# Designing a minibinder against the PksJ carrier domain

A serine at the start of a helix, flanked by an aspartate and an isoleucine, marks this site on the carrier domain of the *Bacillus subtilis* polyketide synthase PksJ.

Target sequence: GLLSETQSWLIDLFTEELRIDREDFEIDGLFQDYGVDSIILAQVLQRINRKLEAALDPSILYEYPTIQRFADWLIGSY

Starting minibinder, 76 residues: MGLSDEEIEAARERNRREPGTVWEAAARFVPLLERAEDDEDARRIAELAREQDEILAERDPDYLPESLRERRRRQQ

The two are predicted to dock like this:
């Protein structure tokens, strides 16, 4: 469904930028635990904003710091 | 036309003066990435990000808890 598709898309996006295997990324793992730095966060947000035609600030990933929480928020907002 | 030397230096000075958090630094880099036109622009932005991350790590050694980068550095 929509939730699983959103989670899958976000996992692909983060794992591509982090250069890790998809299987190593857990939906309830904190983004910070996977080694995001300022440029990775910016690149991820740029791609999210382009896909959603949005202007999300990177701080939103701090408020919803896992795939599960962020995907839930996105679906409720978009 | 890419990023000018003046824009890069202004970003560097702001990052040094007000380092912020990793999320605040990311917010500053988003518009620069949108203006990057070639690999050299991207490389200059990556250098700014590396400098910023070093400042944050020096001021708060816990800002990257168990990050993938920290684990990669420690794997020897």
């Amino acid at each position: 469904g929509l939730l699983s598709e959103t989670q899958s898309w976000l996992i692909d996006l983060f794992t591509e930028e982090l250069r890790i295997d998809r299987e190593d990324f857990e939906i309830d793992g904190l983004f910070q635990d996977y080694g995001v730095d300022s440029i990775i966060l910016a690149q991820v947000l740029q791609r999210i904003n382009r896909k959603l035609e949005a202007a999300l600030d990177p701080s939103i990933l701090y408020e919803y710091p896992t795939i599960q929480r962020f995907a839930d928020w996105l679906i409720g907002s978009y | 036309m890419g990023l000018s030397d003046e824009e890069i230096e202004a970003a560097r000075e702001r990052n040094r003066r007000e380092p912020g958090t990793v999320w605040e630094a990311a917010a500053r880099f988003v518009p620069l990435l949108e203006r990057a036109e070639d690999d050299e622009d991207a490389r200059r932005i990556a250098e700014l990000a590396r400098e910023q991350d070093e400042i944050l790590a020096e001021r708060d050694p816990d800002y990257l808890p168990e990050s993938l980068r920290e684990r990669r550095r420690r794997q020897q």

All structures and outcomes here are computed, with each verdict coming from a modelled interface rather than an experiment. Each round mutates the template, meaning the best design so far.

## Helix 2 and its flanking contacts

Round 1 makes I45V+S67Y. Binder Ile45 in helix 3 grazes target Ile39, and Ser67 in helix 4 grazes target Gly35. The pair is predicted to be neutral, so the template stays. Val45 keeps its marginal contact and Tyr67 only brushes target Asp37, probably too little to matter.

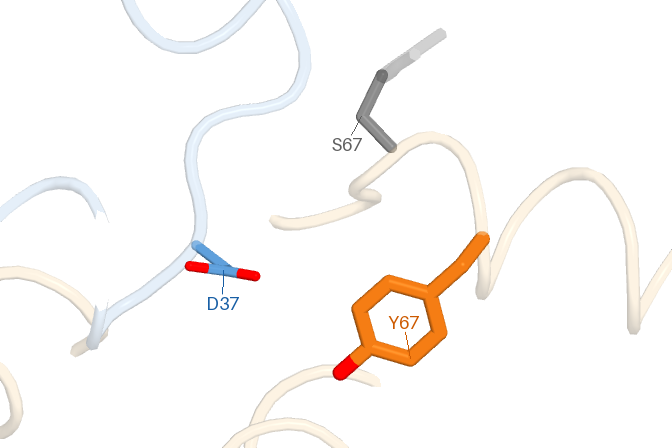
S67Y near target Asp37, with the old binder laid onto the new pose, the old side chain gray, the new one orange and target residues blue. Only one of the repeated predictions is pictured each time, with dashes for its possible hydrogen bonds; a bond that most other predictions lack is treated as absent in the text.

Round 2 tries W23Y+A26L+F29L in binder helix 2. Trp23 lies against target Gln32, Leu41, Ser59 and Tyr62; Ala26 nestles among target Ser38, Leu41, Ala42 and Pro58; Phe29 meets target Ser38. The variant scores below the template and cannot be placed reliably. Crowding at position 26 is plausible, though the mutations are not separated.

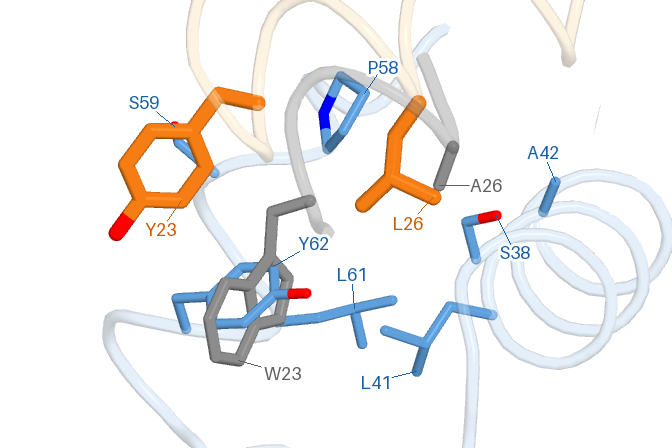
A26L and W23Y with target Ser38, Leu41, Ala42, Pro58 and Tyr62.

Round 3, A26F+A49T, changes the same enclosed alanine along with helix 3's Ala49, which touches target Ile39. Predicted affinity decreases, and no dependable pose emerges. Either site may lack room for a larger side chain.

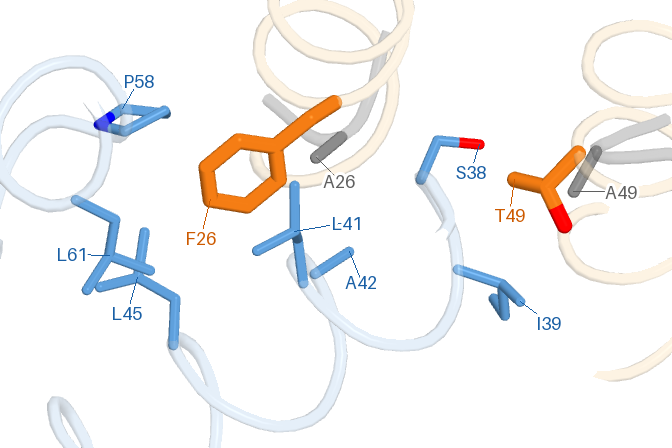
A26F and A49T among target Ser38, Ile39, Leu41, Ala42 and Pro58.

Round 4 introduces D53L+R69K. Binder Asp53 in helix 3 hydrogen-bonds to target Ser38 while sitting near the like charge of target Asp37; Arg69 in helix 4 skims target Gly35. The pair is predicted to be deleterious, and its placement is uncertain. Leucine cannot supply that hydrogen bond, which may matter more than relieving repulsion. The starting design remains the template.

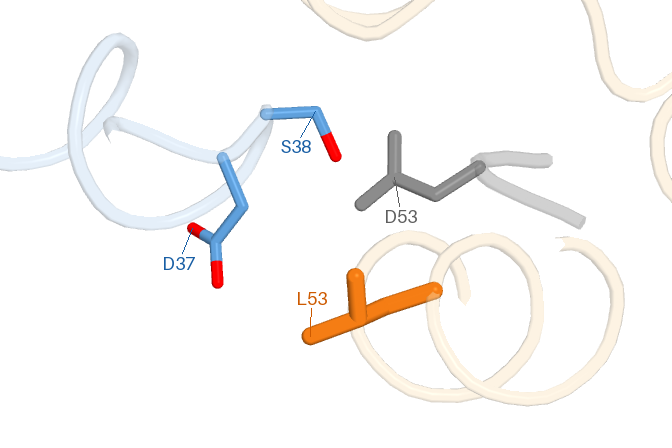
D53L beside target Asp37 and Ser38.

## The loop before helix 4 and the aromatic positions

Round 5 makes P31E+L64D, in binder helix 2 and the loop before helix 4. Neither original residue touches the target consistently. The variant scores above the template and replaces it. The new residues also lack steady contacts, but binder Pro65 now meets target Gly35 and Leu68 meets target Asp33 and Gly35, while Leu33 leaves target Ile39. The benefit may be indirect, through a resettled loop.

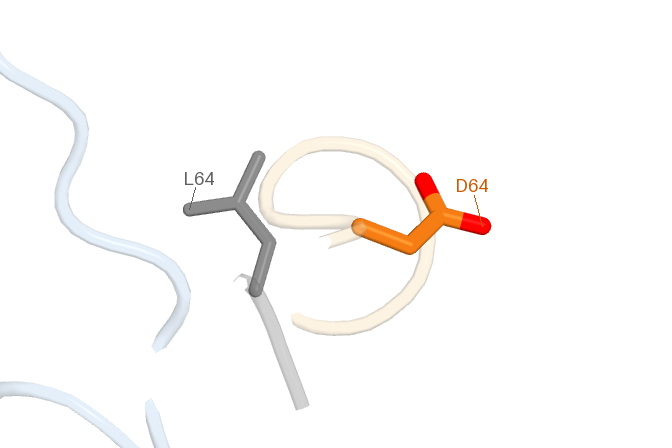
L64D, with the old binder overlaid on the new pose and no target residue near enough to draw.

Round 6 combines A11M+W23Y. Binder Ala11 in helix 1 has no regular partner, while Trp23 now rests on target Gln32, Leu41 and Tyr62. The pair is expected to enhance affinity and is carried forward. Tyr23 keeps target Leu41 and Tyr62, and Met11 stays off the interface. A smaller ring apparently suffices, which shifts suspicion in round 2 toward the other mutations.

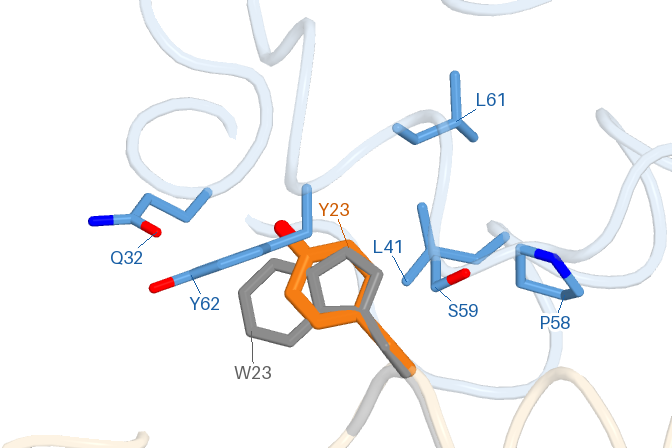
W23Y with target Gln32, Leu41, Pro58, Ser59 and Tyr62.

Round 7 tests R14L+Y63F. Binder Arg14 in helix 1 makes no lasting contact, and loop residue Tyr63 lightly touches target Val36, Asp37 and Ser38. Predicted affinity increases, and both mutations join the template. Leu14 gains no partner and Phe63 merely grazes target Val36, so the contacts do not explain the gain.

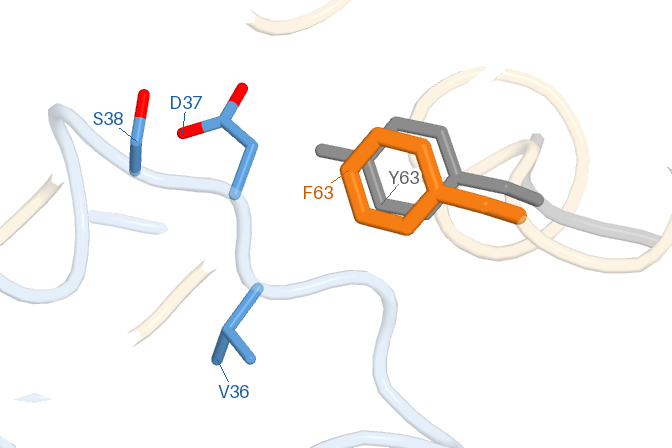
Y63F beside target Val36, Asp37 and Ser38.

## Helices 2 and 4 and the C terminus

Round 8 applies A26L+P65N+Q76K. Binder Ala26 occupies its niche by target Leu41 and Pro58, Pro65 lies on target Gly35 and Asp37, and terminal Gln76 touches target Asp21 and hydrogen-bonds to target Asp24. The variant scores far below the template, without a trustworthy pose. Bulk at position 26 is again suspect, but the other mutations may contribute.

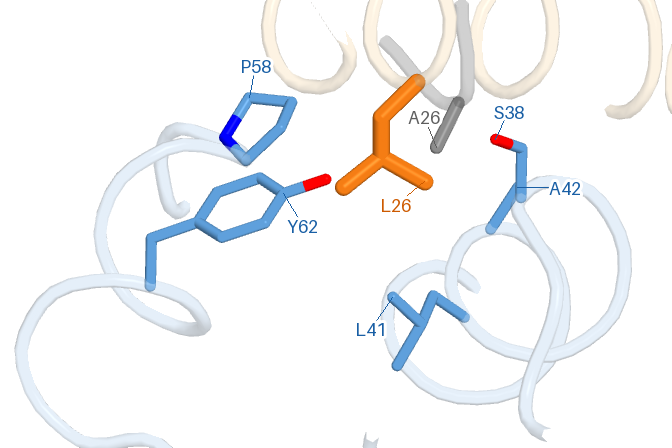
A26L amid target Ser38, Leu41, Ala42, Pro58 and Tyr62.

Round 9 makes E34R+L68A. Binder Glu34 in helix 2 hydrogen-bonds to target Gln46 and forms a salt bridge with target Arg50; Leu68 in helix 4 covers target Asp33 and Gly35. The pair is predicted to diminish binding and is dropped. Arg34 loses both polar interactions, and Ala68 retains only target Asp33. Binder Arg69 and Arg73 also release target Leu18, though Asp53 and Phe63 gain contacts. Charge reversal and reduced packing could both be responsible.

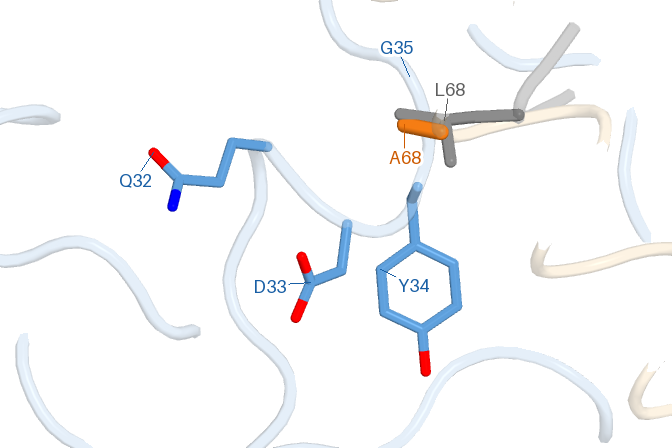
L68A with target Gln32, Asp33, Tyr34 and Gly35.

Round 10 introduces T21D+E66R+S67W, just before binder helix 2 and at the start of helix 4. None of the old residues holds a steady target contact. The set is predicted to boost binding and becomes the template. Arg66 settles against target Gly35 with a backbone-to-backbone hydrogen bond, Trp67 brushes target Asp37, and binder Asp21 has no partner. Binder Leu33 regains target Ile39 and Asp53 engages target Ser38 more fully, while Val22, Pro65 and Leu68 shed some packing. A backbone bond does not require arginine, so better overall seating may be the cause.

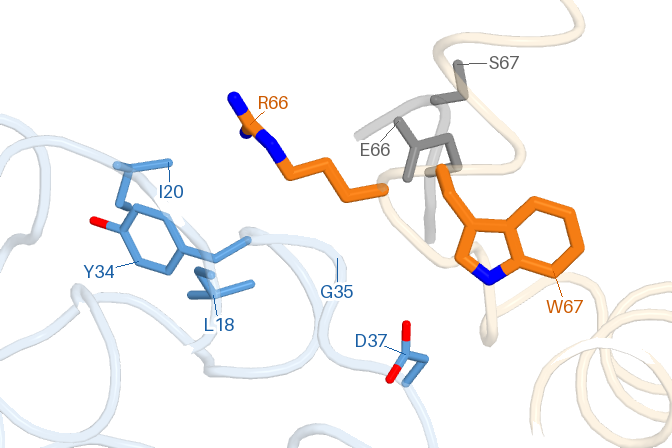
E66R and S67W with target Leu18, Ile20, Tyr34, Gly35 and Asp37.

## The surface around target Pro58

Round 11 tries Y23L+E34T. Binder Tyr23 spans target Leu41, Pro58, Ser59 and Tyr62, and Glu34 pairs with target Gln46 and Arg50. Predicted affinity decreases sharply, so the template stands. Leu23 misses target Leu41, as does binder Val22, and Thr34 only skims target Gln46, with no salt bridge. Losing the broad ring and the charge probably loosens both ends of helix 2, despite new hydrogen bonds elsewhere.

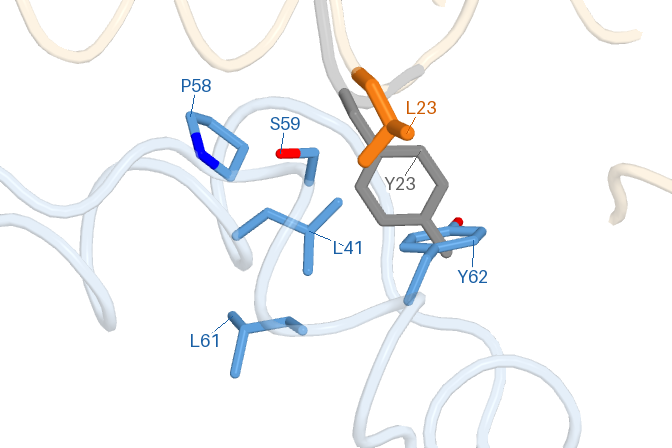
Y23L against target Leu41, Pro58, Ser59 and Tyr62.

Round 12 makes A27D+R50K. Binder Ala27 rests on target Pro58, while the binder's own Arg50, in helix 3, has no stable partner. The pair is predicted to be strongly deleterious and is discarded. Asp27 keeps the proline contact but sits near target Asp57, and binder Leu33 and Glu34 lose target Gln43 and Gln46, respectively. With Lys50 still off the interface, repulsion between the aspartates is the likely cause.

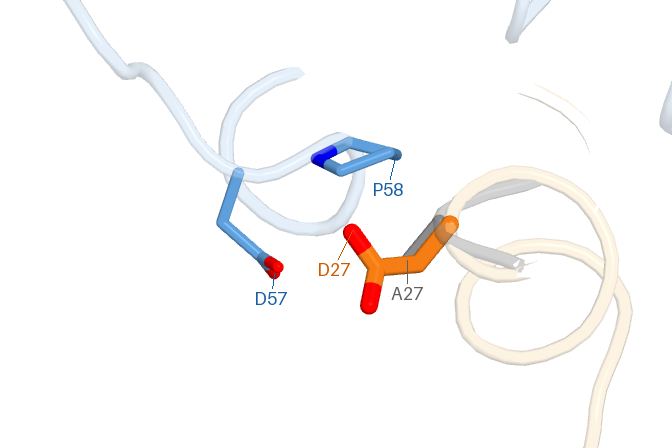
A27D next to target Asp57 and Pro58.

Round 13 tests A26S+F63Y. Binder Ala26 still fits among target Ser38, Leu41, Ala42 and Pro58, and Phe63 now leans on target Asp37. The variant scores below the template and is set aside. Both new residues hydrogen-bond to the backbone of target Ser38, yet Ser26 loses target Leu41 and Ala42. The new bonds may not repay the lost packing and the cost of taking hydroxyls out of water.

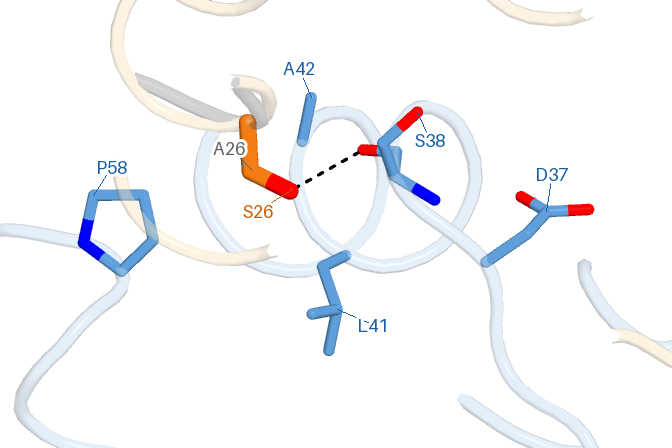
A26S with target Asp37, Ser38, Leu41, Ala42 and Pro58.

Round 14 combines V22I+A27R+W67F. Binder Val22 touches target Ser38 and Leu41, Ala27 meets target Pro58, and Trp67 grazes target Asp37. Predicted affinity is essentially unchanged, and the template is retained. Arg27 adds a salt bridge to target Asp57 and Phe67 keeps its light contact, but Ile22 loses target Ser38 and Glu34 packs less against target Gln46. Gains and losses may cancel. Still, room for arginine suggests that aspartate's problem here is charge rather than size.

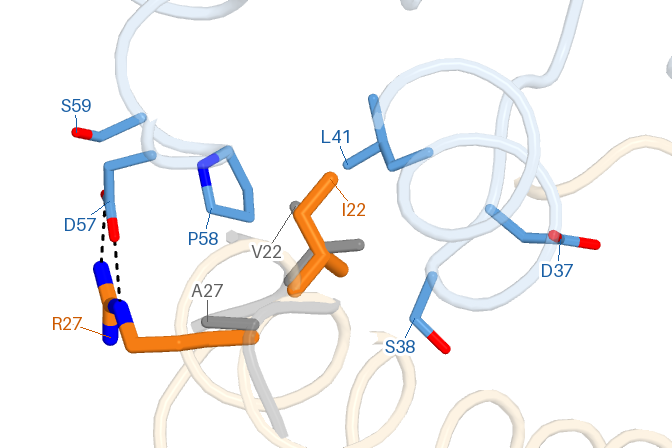
V22I and A27R with target Ser38, Leu41, Asp57 and Pro58.

## The loop beside target Asp37

Round 15 applies D64A+P65L. Binder Asp64 just reaches target Gly35, and Pro65 sits against target Asp37. The pair is expected to reduce affinity greatly and is not kept. Neither replacement holds a contact, binder Arg66 loses its backbone bond and packing with target Gly35, and Asp53 packs less against target Ser38. Proline's rigidity may be what positions this segment, although D64A could share the blame.

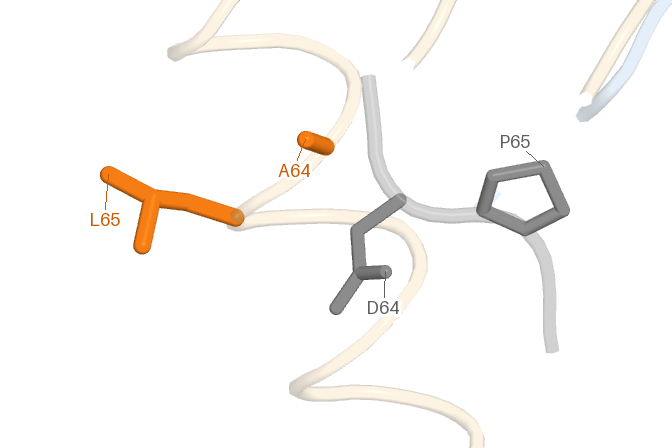
P65L and D64A, with the old binder overlaid on the new pose and no target residue within drawing range.

Round 16 makes A27E+P65V, replacing the binder alanine on target Pro58 and the proline on target Asp37. The variant scores far below the template and has no reliable pose. Both mutations echo earlier losses: an acid facing target Asp57, and a loop without its proline. Their shares cannot be separated.

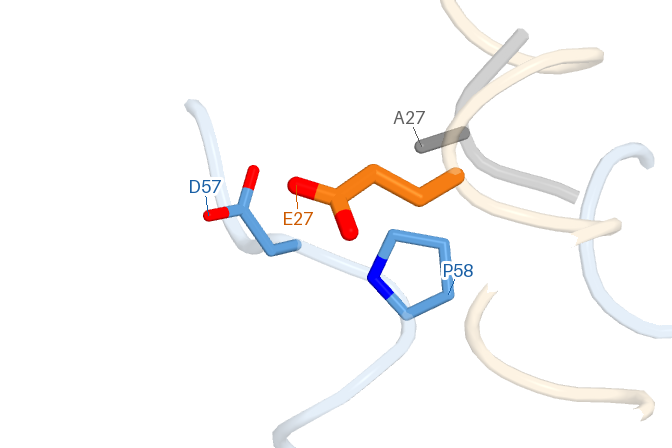
A27E beside target Asp57 and Pro58.

## The whole interface

The best design is the template from round 10, carrying A11M+R14L+T21D+W23Y+P31E+Y63F+L64D+E66R+S67W. It scores far above the start, with a confidently predicted interface.

Final sequence: MGLSDEEIEAMRELNRREPGDVYEAAARFVELLERAEDDEDARRIAELAREQDEILAERDPDFDPRWLRERRRRQQ

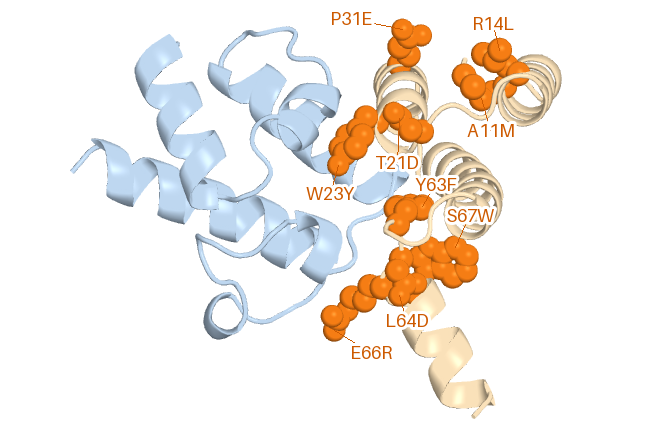
The final complex, with the target pale blue, the binder pale orange and side chains that differ from the start as orange spheres.

The predictions favor a helix that lays nonpolar side chains across target Ser38, Ile39, Leu41, Ala42 and Pro58. On the binder, that means tiny Ala26 at the center, an aromatic ring at 23 reaching target Leu41 and Tyr62, and support from Val22, Phe29, Val30, Leu33 and helix 3's Ala49. Around this core they favor Glu34 facing target Gln46 and Arg50, Asp53 hydrogen-bonding to target Ser38, and Phe63 and Pro65 against target Asp37, with the backbone of binder residue 66 bonded to target Gly35.

Because every round changes several residues, these preferences are inferences. The predictions argue against bulk or polarity at binder position 26, acids at 27, leucine at 23, removing the acids at 34 and 53, and replacing Pro65.